Researcher: The target is the ATP synthase epsilon chain from Pelagibacter ubique: MSEEFKIEIVNPEKSFLSKEDVTEVVVPAFEGEMGILKDHISIISFLKPGIIKIFSKSGEDNYYVEDGIVEFKNNNLSVLTSSIFNIKDIDKDKISELLTQAEENSKNSDITDQNKYLVDQKIDVLKTLN

The starting design is an 86-residue minibinder: SEEAKMARLEERVGRAEAKREKLAASDDPADRRRYLQLSIELIRLAIGVKKVTRRENGESPEGDEEMEEMLRRYEAEYEERERRRQ

Predicted complex (target, then binder):
């Protein structure tokens, strides 16, 4: 019996990734890291900055996201995100650029408490990639 | 009634899923844009279904407003990027 399900990740401009032989996905949900396996209950949740980890028989693929909406239904995981990078393709110069911008945003005196939380989460994640 | 709302939502989900499936393999830019628009609509409908289910179960609606606000922000970013693409 198959333990596999489908993930599709899209951003507003295009379909970023479609994969059908996935055994587990870990997403950085607001409530905490959430692991999704085949036959997981139906959910809709929002993502904070973090790493999406996609497991399959061929290994593990990791993507940095800054936001998103996930829905799991009928063994299909759909992720809508406006900012996603494959960890293998993001280099140190890009990470440094993103980190500098996030640190500047965190110091903005007009930032709301929730937005500061999200920007500080982004900083924390980016530091782990540096 | 809540039963009628759920039936309408489920019908809309079915139509949107069918339309999106027809576009899934296309590389045409207009079809890719319609695919993304339908994906956003399906998430909005999923939120609607969750709201009806919570009311039927007597559950608090508090989290629903935050979910709708976050979706609205995502939709605004999408519309802004579409405007720039012209």
């Amino acid at each position: 019996m198959s333990e596999e399900f489908k993930i599709e990740i899209v951003n507003p401009e295009k379909s970023f990734l479609s994969k059908e032989d996935v055994t587990e996905v870990v997403v950085p949900a607001f409530e905490g890291e959430m692991g999704i396996l085949k036959d997981h209950i139906s959910i809709i949740s929002f993502l904070k900055p973090g790493i999406i980890k996609i497991f399959s028989k061929s290994g593990e693929d990791n993507y940095y996201v800054e936001d998103g909406i996930v829905e799991f239904k009928n063994n299909n995981l759909s992720v809508l995100t406006s900012s996603i990078f494959n960890i293998k393709d993001i280099d140190k110069d890009k990470i440094s650029e993103l980190l500098t911008q996030a640190e500047e945003n965190s110091k903005n005196s007009d930032i709301t408490d929730q937005n500061k939380y999200l920007v500080d989460q982004k900083i924390d994640v980016l530091k782990t990639l540096n | 009634s809540e039963e009628a709302k759920m039936a309408r939502l489920e019908e809309r989900v079915g139509r949107a899923e069918a339309k999106r499936e027809k576009l899934a393999a296309s590389d045409d830019p207009a079809d890719r844009r319609r695919y993304l628009q339908l994906s956003i609509e399906l998430i909005r409908l999923a939120i609607g279904v969750k709201k009806v289910t919570r009311r039927e179960n007597g559950e608090s609606p508090e989290g629903d407003e935050e979910m709708e606000e976050m979706l609205r922000r995502y939709e605004a970013e999408y519309e802004e990027r579409e405007r720039r693409r012209q």

Modeller: All the structures and binding effects discussed here are computed, not measured.

Researcher: The first variant changes binder Met70 to Ile, in helix 3. What happens?

Modeller: The starting design has no reliable placement on the target, so Met70 has no assignable partners. The variant is a poorer predicted binder. Its placement is also uncertain, so contacts cannot explain the loss.

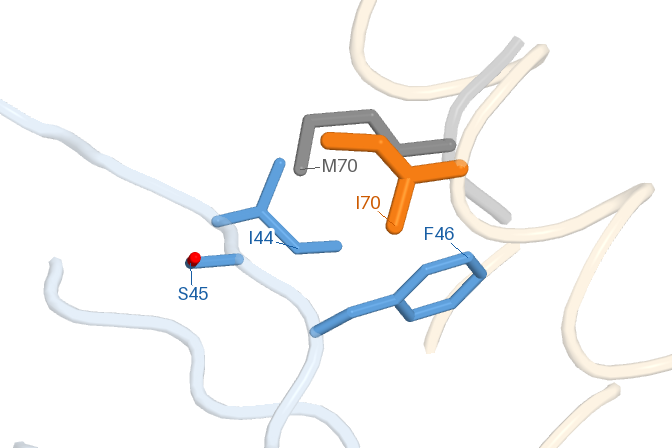
Binder Met70 to Ile near target Ile44, Ser45 and Phe46, with the old binder overlaid on the new pose, the old side chain gray, the new one orange and target residues blue. Each close-up shows one of several predicted models, with close polar atoms joined by dashes; the description keeps to bonds found in a majority of the models.

Researcher: What about binder Tyr74 to Arg, a turn along the same helix, its partners also unknown?

Modeller: That gives a predicted loss, again without a dependable pose. A positive charge may suit this position less than an aromatic ring does, but that is inferred from chemistry alone.

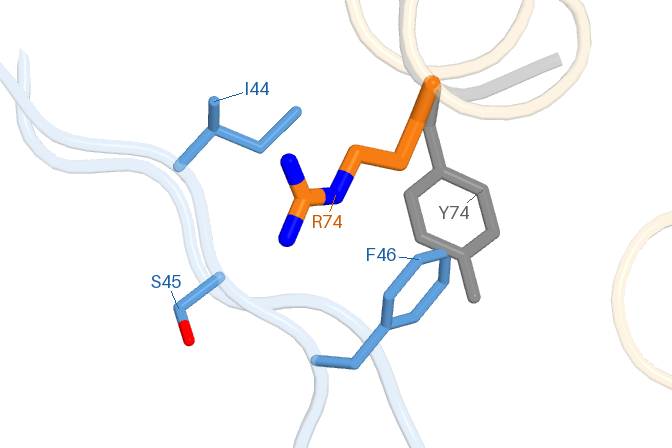
Binder Tyr74 to Arg near target Ile44, Ser45 and Phe46, with the old binder overlaid on the new pose.

Researcher: Suppose the binder takes Val13 to Tyr, Tyr35 to Gly and Arg81 to Glu together, one in each helix.

Modeller: None of the old residues has defined contacts. The combination is a poorer predicted binder and remains unplaced. Glycine can destabilize a helix, but no single replacement can be blamed.

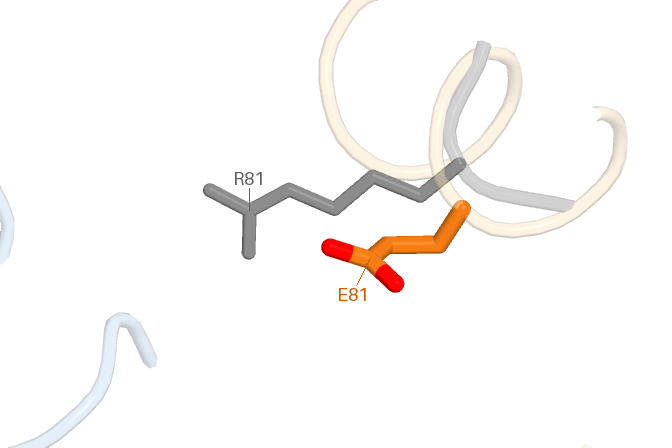
Binder Arg81 to Glu, with the old binder overlaid on the new pose and no target residue near enough to draw.

Researcher: And binder Ile43 to Trp, in helix 2, where the contacts are likewise unresolved?

Modeller: It is a predicted loss. The much larger side chain may be hard to accommodate, though there is no trustworthy pose to show it.

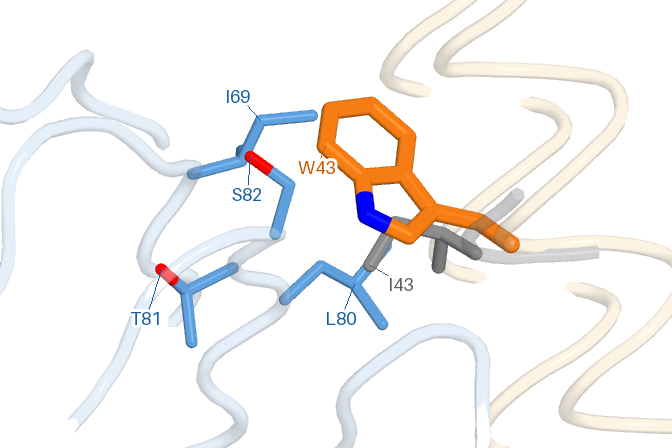
Binder Ile43 to Trp near target Ile69, Leu80, Thr81 and Ser82, with the old binder overlaid on the new pose.

Researcher: How does binder Leu36 to Ile fare, earlier in that helix?

Modeller: Leu36 has no established partners. Predicted binding is about the same, the pose stays uncertain, and leucine is retained. The similar size and hydrophobicity of the two side chains may be why.

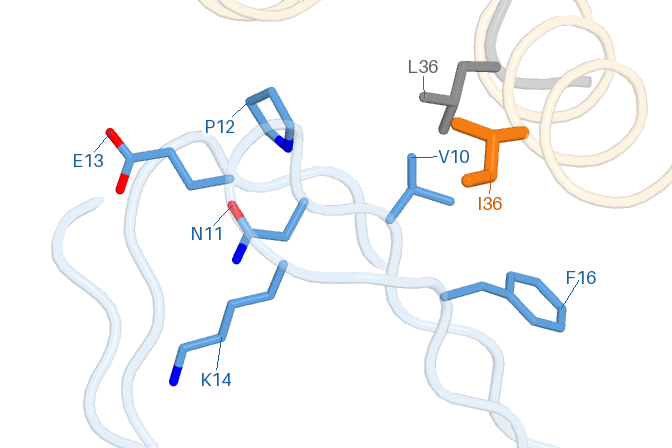
Binder Leu36 to Ile near target Val10 through Lys14 and Phe16.

Researcher: What comes of binder Lys50 to Arg in helix 2, with Met67 to Asp and Met70 to Glu in helix 3, all without known contacts?

Modeller: Together they make a poorer predicted binder, with no settled placement. Exchanging methionines for acids could remove useful hydrophobic surface, but the three effects cannot be separated.

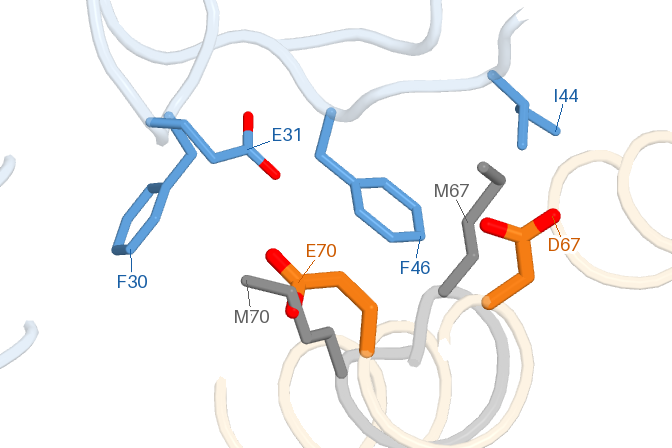
Binder Met70 to Glu and Met67 to Asp near target Phe30, Glu31, Ile44 and Phe46, with the old binder overlaid on the new pose.

Researcher: Binder Arg32 to Glu reverses a charge in helix 2. What does that do?

Modeller: What Arg32 touches in the starting design is unclear. The reversal brings a predicted loss, and no reliable contacts emerge to account for it.

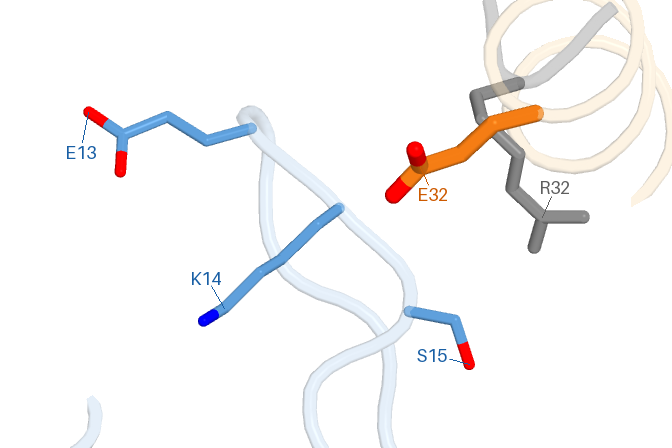
Binder Arg32 to Glu near target Glu13, Lys14 and Ser15.

Researcher: And the same reversal in helix 3, binder Arg73 to Glu?

Modeller: Its partners are equally undefined. This variant is a poorer predicted binder, with a pose too doubtful to supply a reason. The starting design remains the current lead.

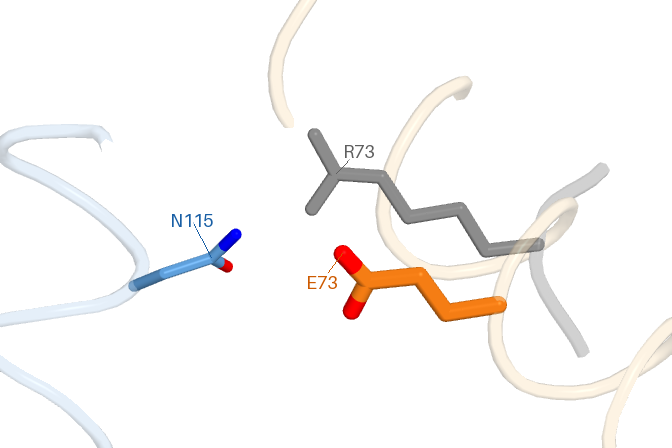
Binder Arg73 to Glu near target Asn115.

Researcher: Binder Tyr74 to Phe removes a hydroxyl from that unplaced ring in helix 3. What is the result?

Modeller: It is a better predicted binder and becomes the current lead. The complex now has a credible pose, with Phe74 lying against target Asp67, Gly68, Ile69, Leu80, Thr81 and Ser82. A plain ring probably suits the hydrophobic part of this patch, where burying tyrosine's hydroxyl or arginine's charge would be costly.

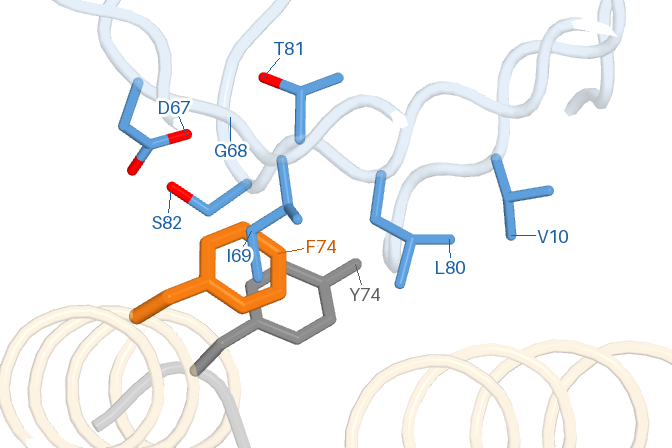
Binder Tyr74 to Phe among target Val10, Asp67, Gly68, Ile69, Leu80, Thr81 and Ser82.

Researcher: On that background, what about binder Arg20 to Lys, Arg32 to Trp and Glu75 to Met?

Modeller: Arg20, in helix 1, forms a salt bridge with target Glu8. Arg32 grazes target Lys14 and Ser15, and Glu75, in helix 3, has no persistent target partner. The result is a large predicted gain, and all three replacements enter the current lead.

Lys20 keeps the bridge, Trp32 rests on target Ser15, and Met75 still has no regular contact. Elsewhere, binder Glu17 gains a salt bridge to target Lys73, binder Ala46 meets target Glu71, and binder Lys50 hydrogen-bonds to the backbone of target Ile44. The whole binder may sit better, but this variant cannot say which replacement is responsible.

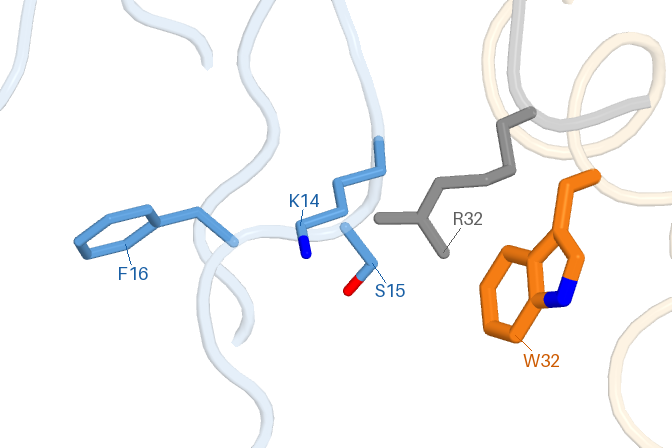
Binder Arg32 to Trp near target Lys14, Ser15 and Phe16.

Researcher: Binder Trp32 to Arg exchanges the ring on target Ser15 for the original side chain. How does that compare?

Modeller: The reversion gives a predicted gain and becomes the current lead. Arg32 only brushes target Ser15, while binder Ser39 now meets target Val10. Arginine may simply suit a peripheral site better than a bulky hydrophobic ring. The previous gain therefore seems to come from binder Lys20, Met75 or both, which are carried forward.

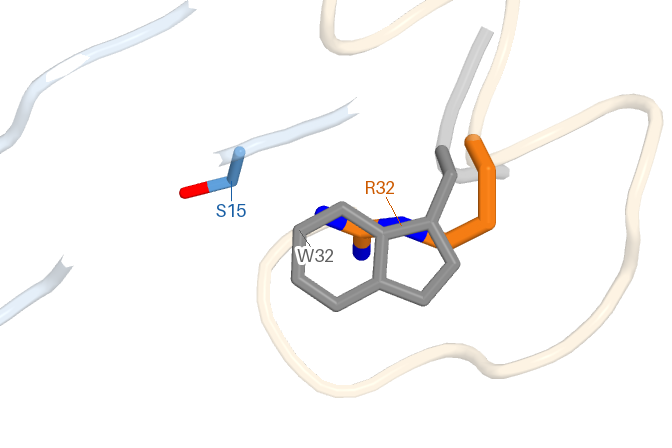
Binder Trp32 to Arg beside target Ser15.

Researcher: Binder Phe74 now touches target Asp67, Gly68, Ile69, Leu80 and Thr81. What does Phe74 to Ile do?

Modeller: It makes a far poorer predicted binder. Ile74 keeps those partners except target Thr81. Binder Leu71 also leaves target Phe46, and binder Tyr78 leaves target Thr81 and Ser82, although binder Leu36 picks up target Val10. Hydrophobicity alone appears insufficient: the flat ring probably fills the site and supports its neighbours' packing.

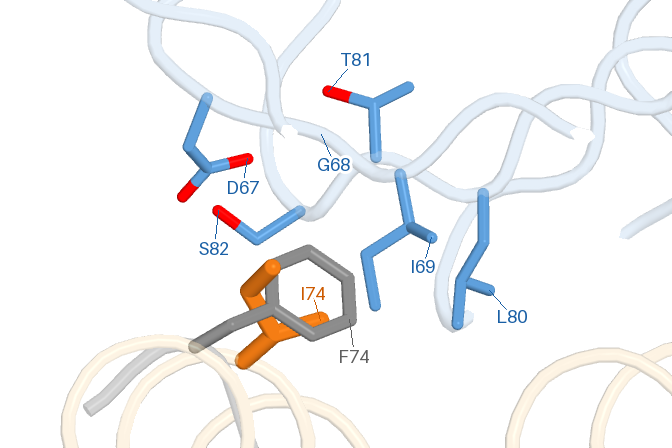
Binder Phe74 to Ile among target Asp67, Gly68, Ile69, Leu80, Thr81 and Ser82.

Researcher: What about binder Ile40 to Val, in helix 2, where the isoleucine leans on target Leu80?

Modeller: This is a better predicted binder, so Val40 joins the current lead. It still touches target Leu80, while binder Arg81 loses its packing against target Pro12. A smaller side chain might let the helix settle more comfortably, but the contacts offer no clear explanation.

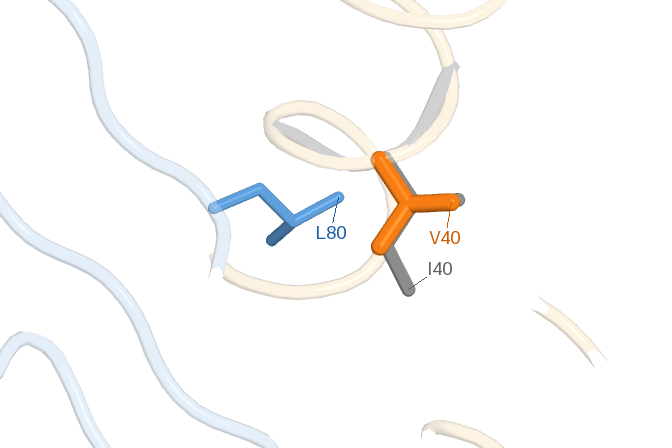
Binder Ile40 to Val beside target Leu80.

Researcher: Further along helix 2, binder Ile47 sits against target Ile44 and Phe46. How does Ile47 to Tyr fare?

Modeller: A predicted loss follows. Tyr47 keeps those partners and reaches target Ile69, while binder Arg81 gains packing with target Pro12 and a hydrogen bond to the backbone of target Ser82. However, binder Ala46 parts from target Glu71. The larger ring may disturb the fit of helix 2, so added contacts need not mean improvement.

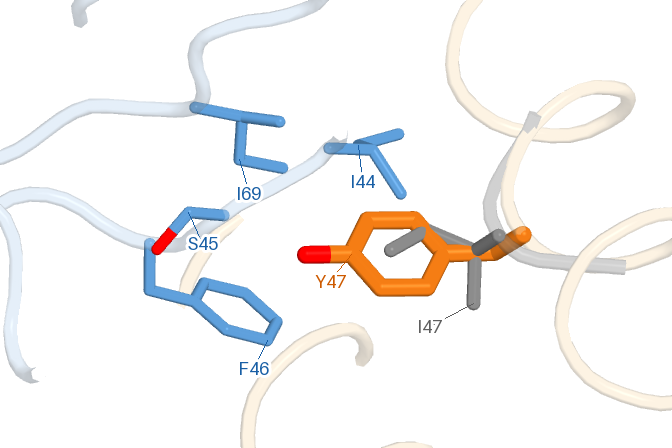
Binder Ile47 to Tyr near target Ile44, Ser45, Phe46 and Ile69.

Researcher: What happens with binder Tyr35 to Gln, Lys50 to Arg and Arg81 to Met together?

Modeller: Tyr35 packs against and hydrogen-bonds to target Glu8. Lys50 lies on target Ile44 and bonds to its backbone. Arg81 has a salt bridge to target Glu66 and a hydrogen bond to target Ser83. Replacing all three causes a large predicted loss.

All those polar links disappear. Gln35 has no lasting contact, Arg50 merely rests on target Ile44, and Met81 lies against target Pro12 and Glu13. Binder Ser39, Ile47 and Phe74 lose target Val10, Ile44 and Ile69 respectively, while binder Leu36 gains target Val10. The missing polar links are a plausible cause, though their individual shares are unknown.

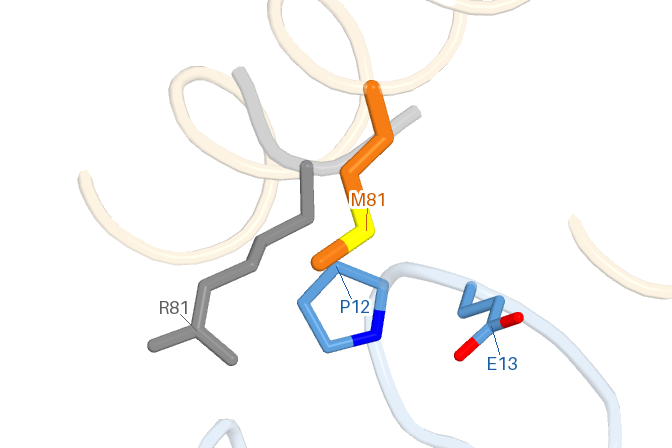
Binder Arg81 to Met near target Pro12 and Glu13, with the old binder overlaid on the new pose.

Researcher: And binder Lys20 to Thr, at the helix 1 position that pairs with target Glu8?

Modeller: The variant is a far poorer predicted binder and can no longer be placed reliably. Lysine and arginine both reach that acid with a positive charge, whereas threonine is short and neutral. The salt bridge likely helps fix the binder's orientation.

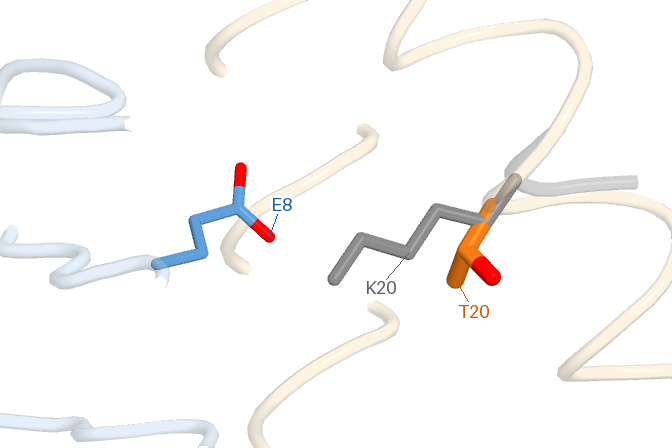
Binder Lys20 to Thr near target Glu8, with the variant overlaid on the earlier design's pose.

Researcher: In helix 3, binder Leu71 contacts target Phe46. What does Leu71 to Tyr give?

Modeller: It gives a large predicted loss. Tyr71 still touches target Phe46, but the binder shifts. Binder Lys20 switches its salt bridge from target Glu8 to target Glu71, and binder Arg32 takes over at Glu8. Binder Glu17 loses its bridge to target Lys73, and binder Tyr35 its hydrogen bond to target Glu8. The bulkier side chain probably pushes the interface out of register.

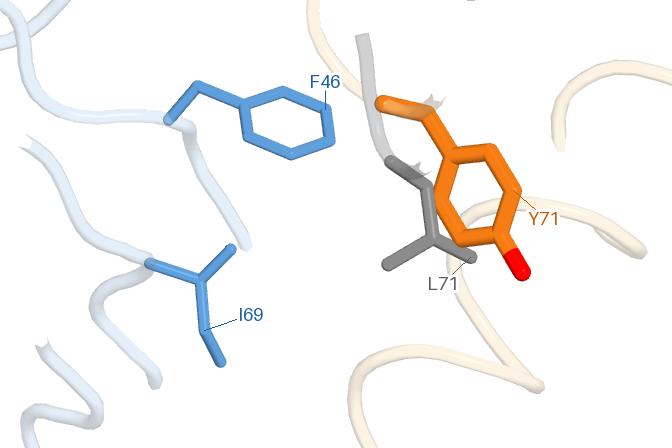
Binder Leu71 to Tyr near target Phe46 and Ile69.

Researcher: What about binder Arg81 to Ala alone, given the arginine's links to target Glu66 and Ser83?

Modeller: Predicted binding is essentially unchanged, and the current lead keeps Arg81. Ala81 loses those links and only skims target Pro12 and Ser82. They may add little because water competes for such polar groups. This hints that the earlier triple replacement suffered more from its changes at binder positions 35 or 50, although alanine is no direct test of methionine.

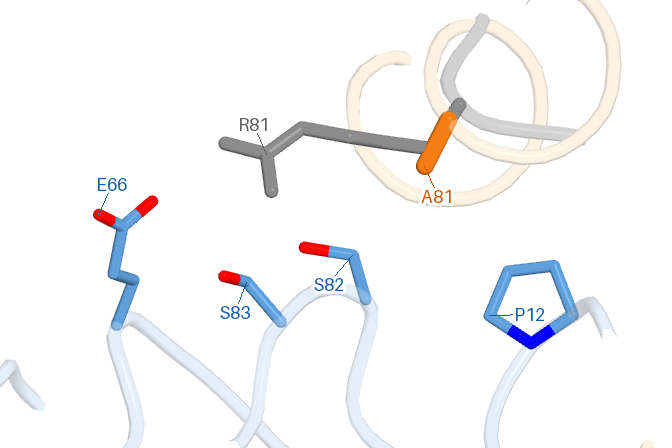
Binder Arg81 to Ala near target Pro12, Glu66, Ser82 and Ser83.

Researcher: Which design is best overall?

Modeller: It is the one carrying Arg20 to Lys, Ile40 to Val, Tyr74 to Phe and Glu75 to Met, a far better predicted binder than the start, with a confidently modelled interface. Its sequence is: SEEAKMARLEERVGRAEAKKEKLAASDDPADRRRYLQLSVELIRLAIGVKKVTRRENGESPEGDEEMEEMLRRFMAEYEERERRRQ

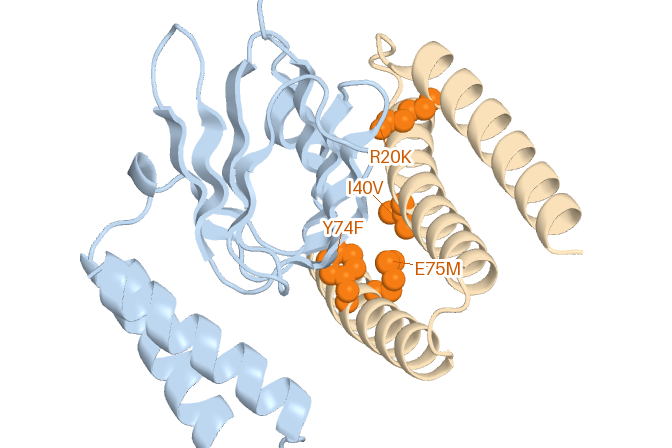
The whole final complex, with the target pale blue, the binder pale orange and the side chains that differ from the start as orange spheres.

Researcher: What does this target want from a binder?

Modeller: The predictions favor a closely fitted hydrophobic face on helices 2 and 3. Its clearest requirement is phenylalanine at binder position 74, against the target patch around Gly68, Ile69 and Leu80. Binder Val40 and Ile43 also meet target Leu80, while binder Ile47, Met67, Met70 and Leu71 gather around target Phe46. Binder Tyr78 extends the packing and hydrogen-bonds to the backbone of target Asn11, though no variant tests it.

Around that face, they favor well-aligned polar partners, above all a long, positive side chain at binder position 20 for target Glu8. Binder Glu17, Tyr35 and Lys50 engage target Lys73, Glu8 and the Ile44 backbone respectively, but none is tested alone. Binder Arg73 bonds to target Gln114. Arginine is preferred at binder position 32, whereas position 81 tolerates alanine.

In the binder, the predictions argue against threonine at 20, tyrosine, isoleucine or arginine at 74, and tyrosine at 47 or 71. With less structural support, they also discourage tryptophan at 43, isoleucine at 70, and glutamate at 32 or 73. In the hydrophobic face, the shape of a side chain appears to matter more than added bulk.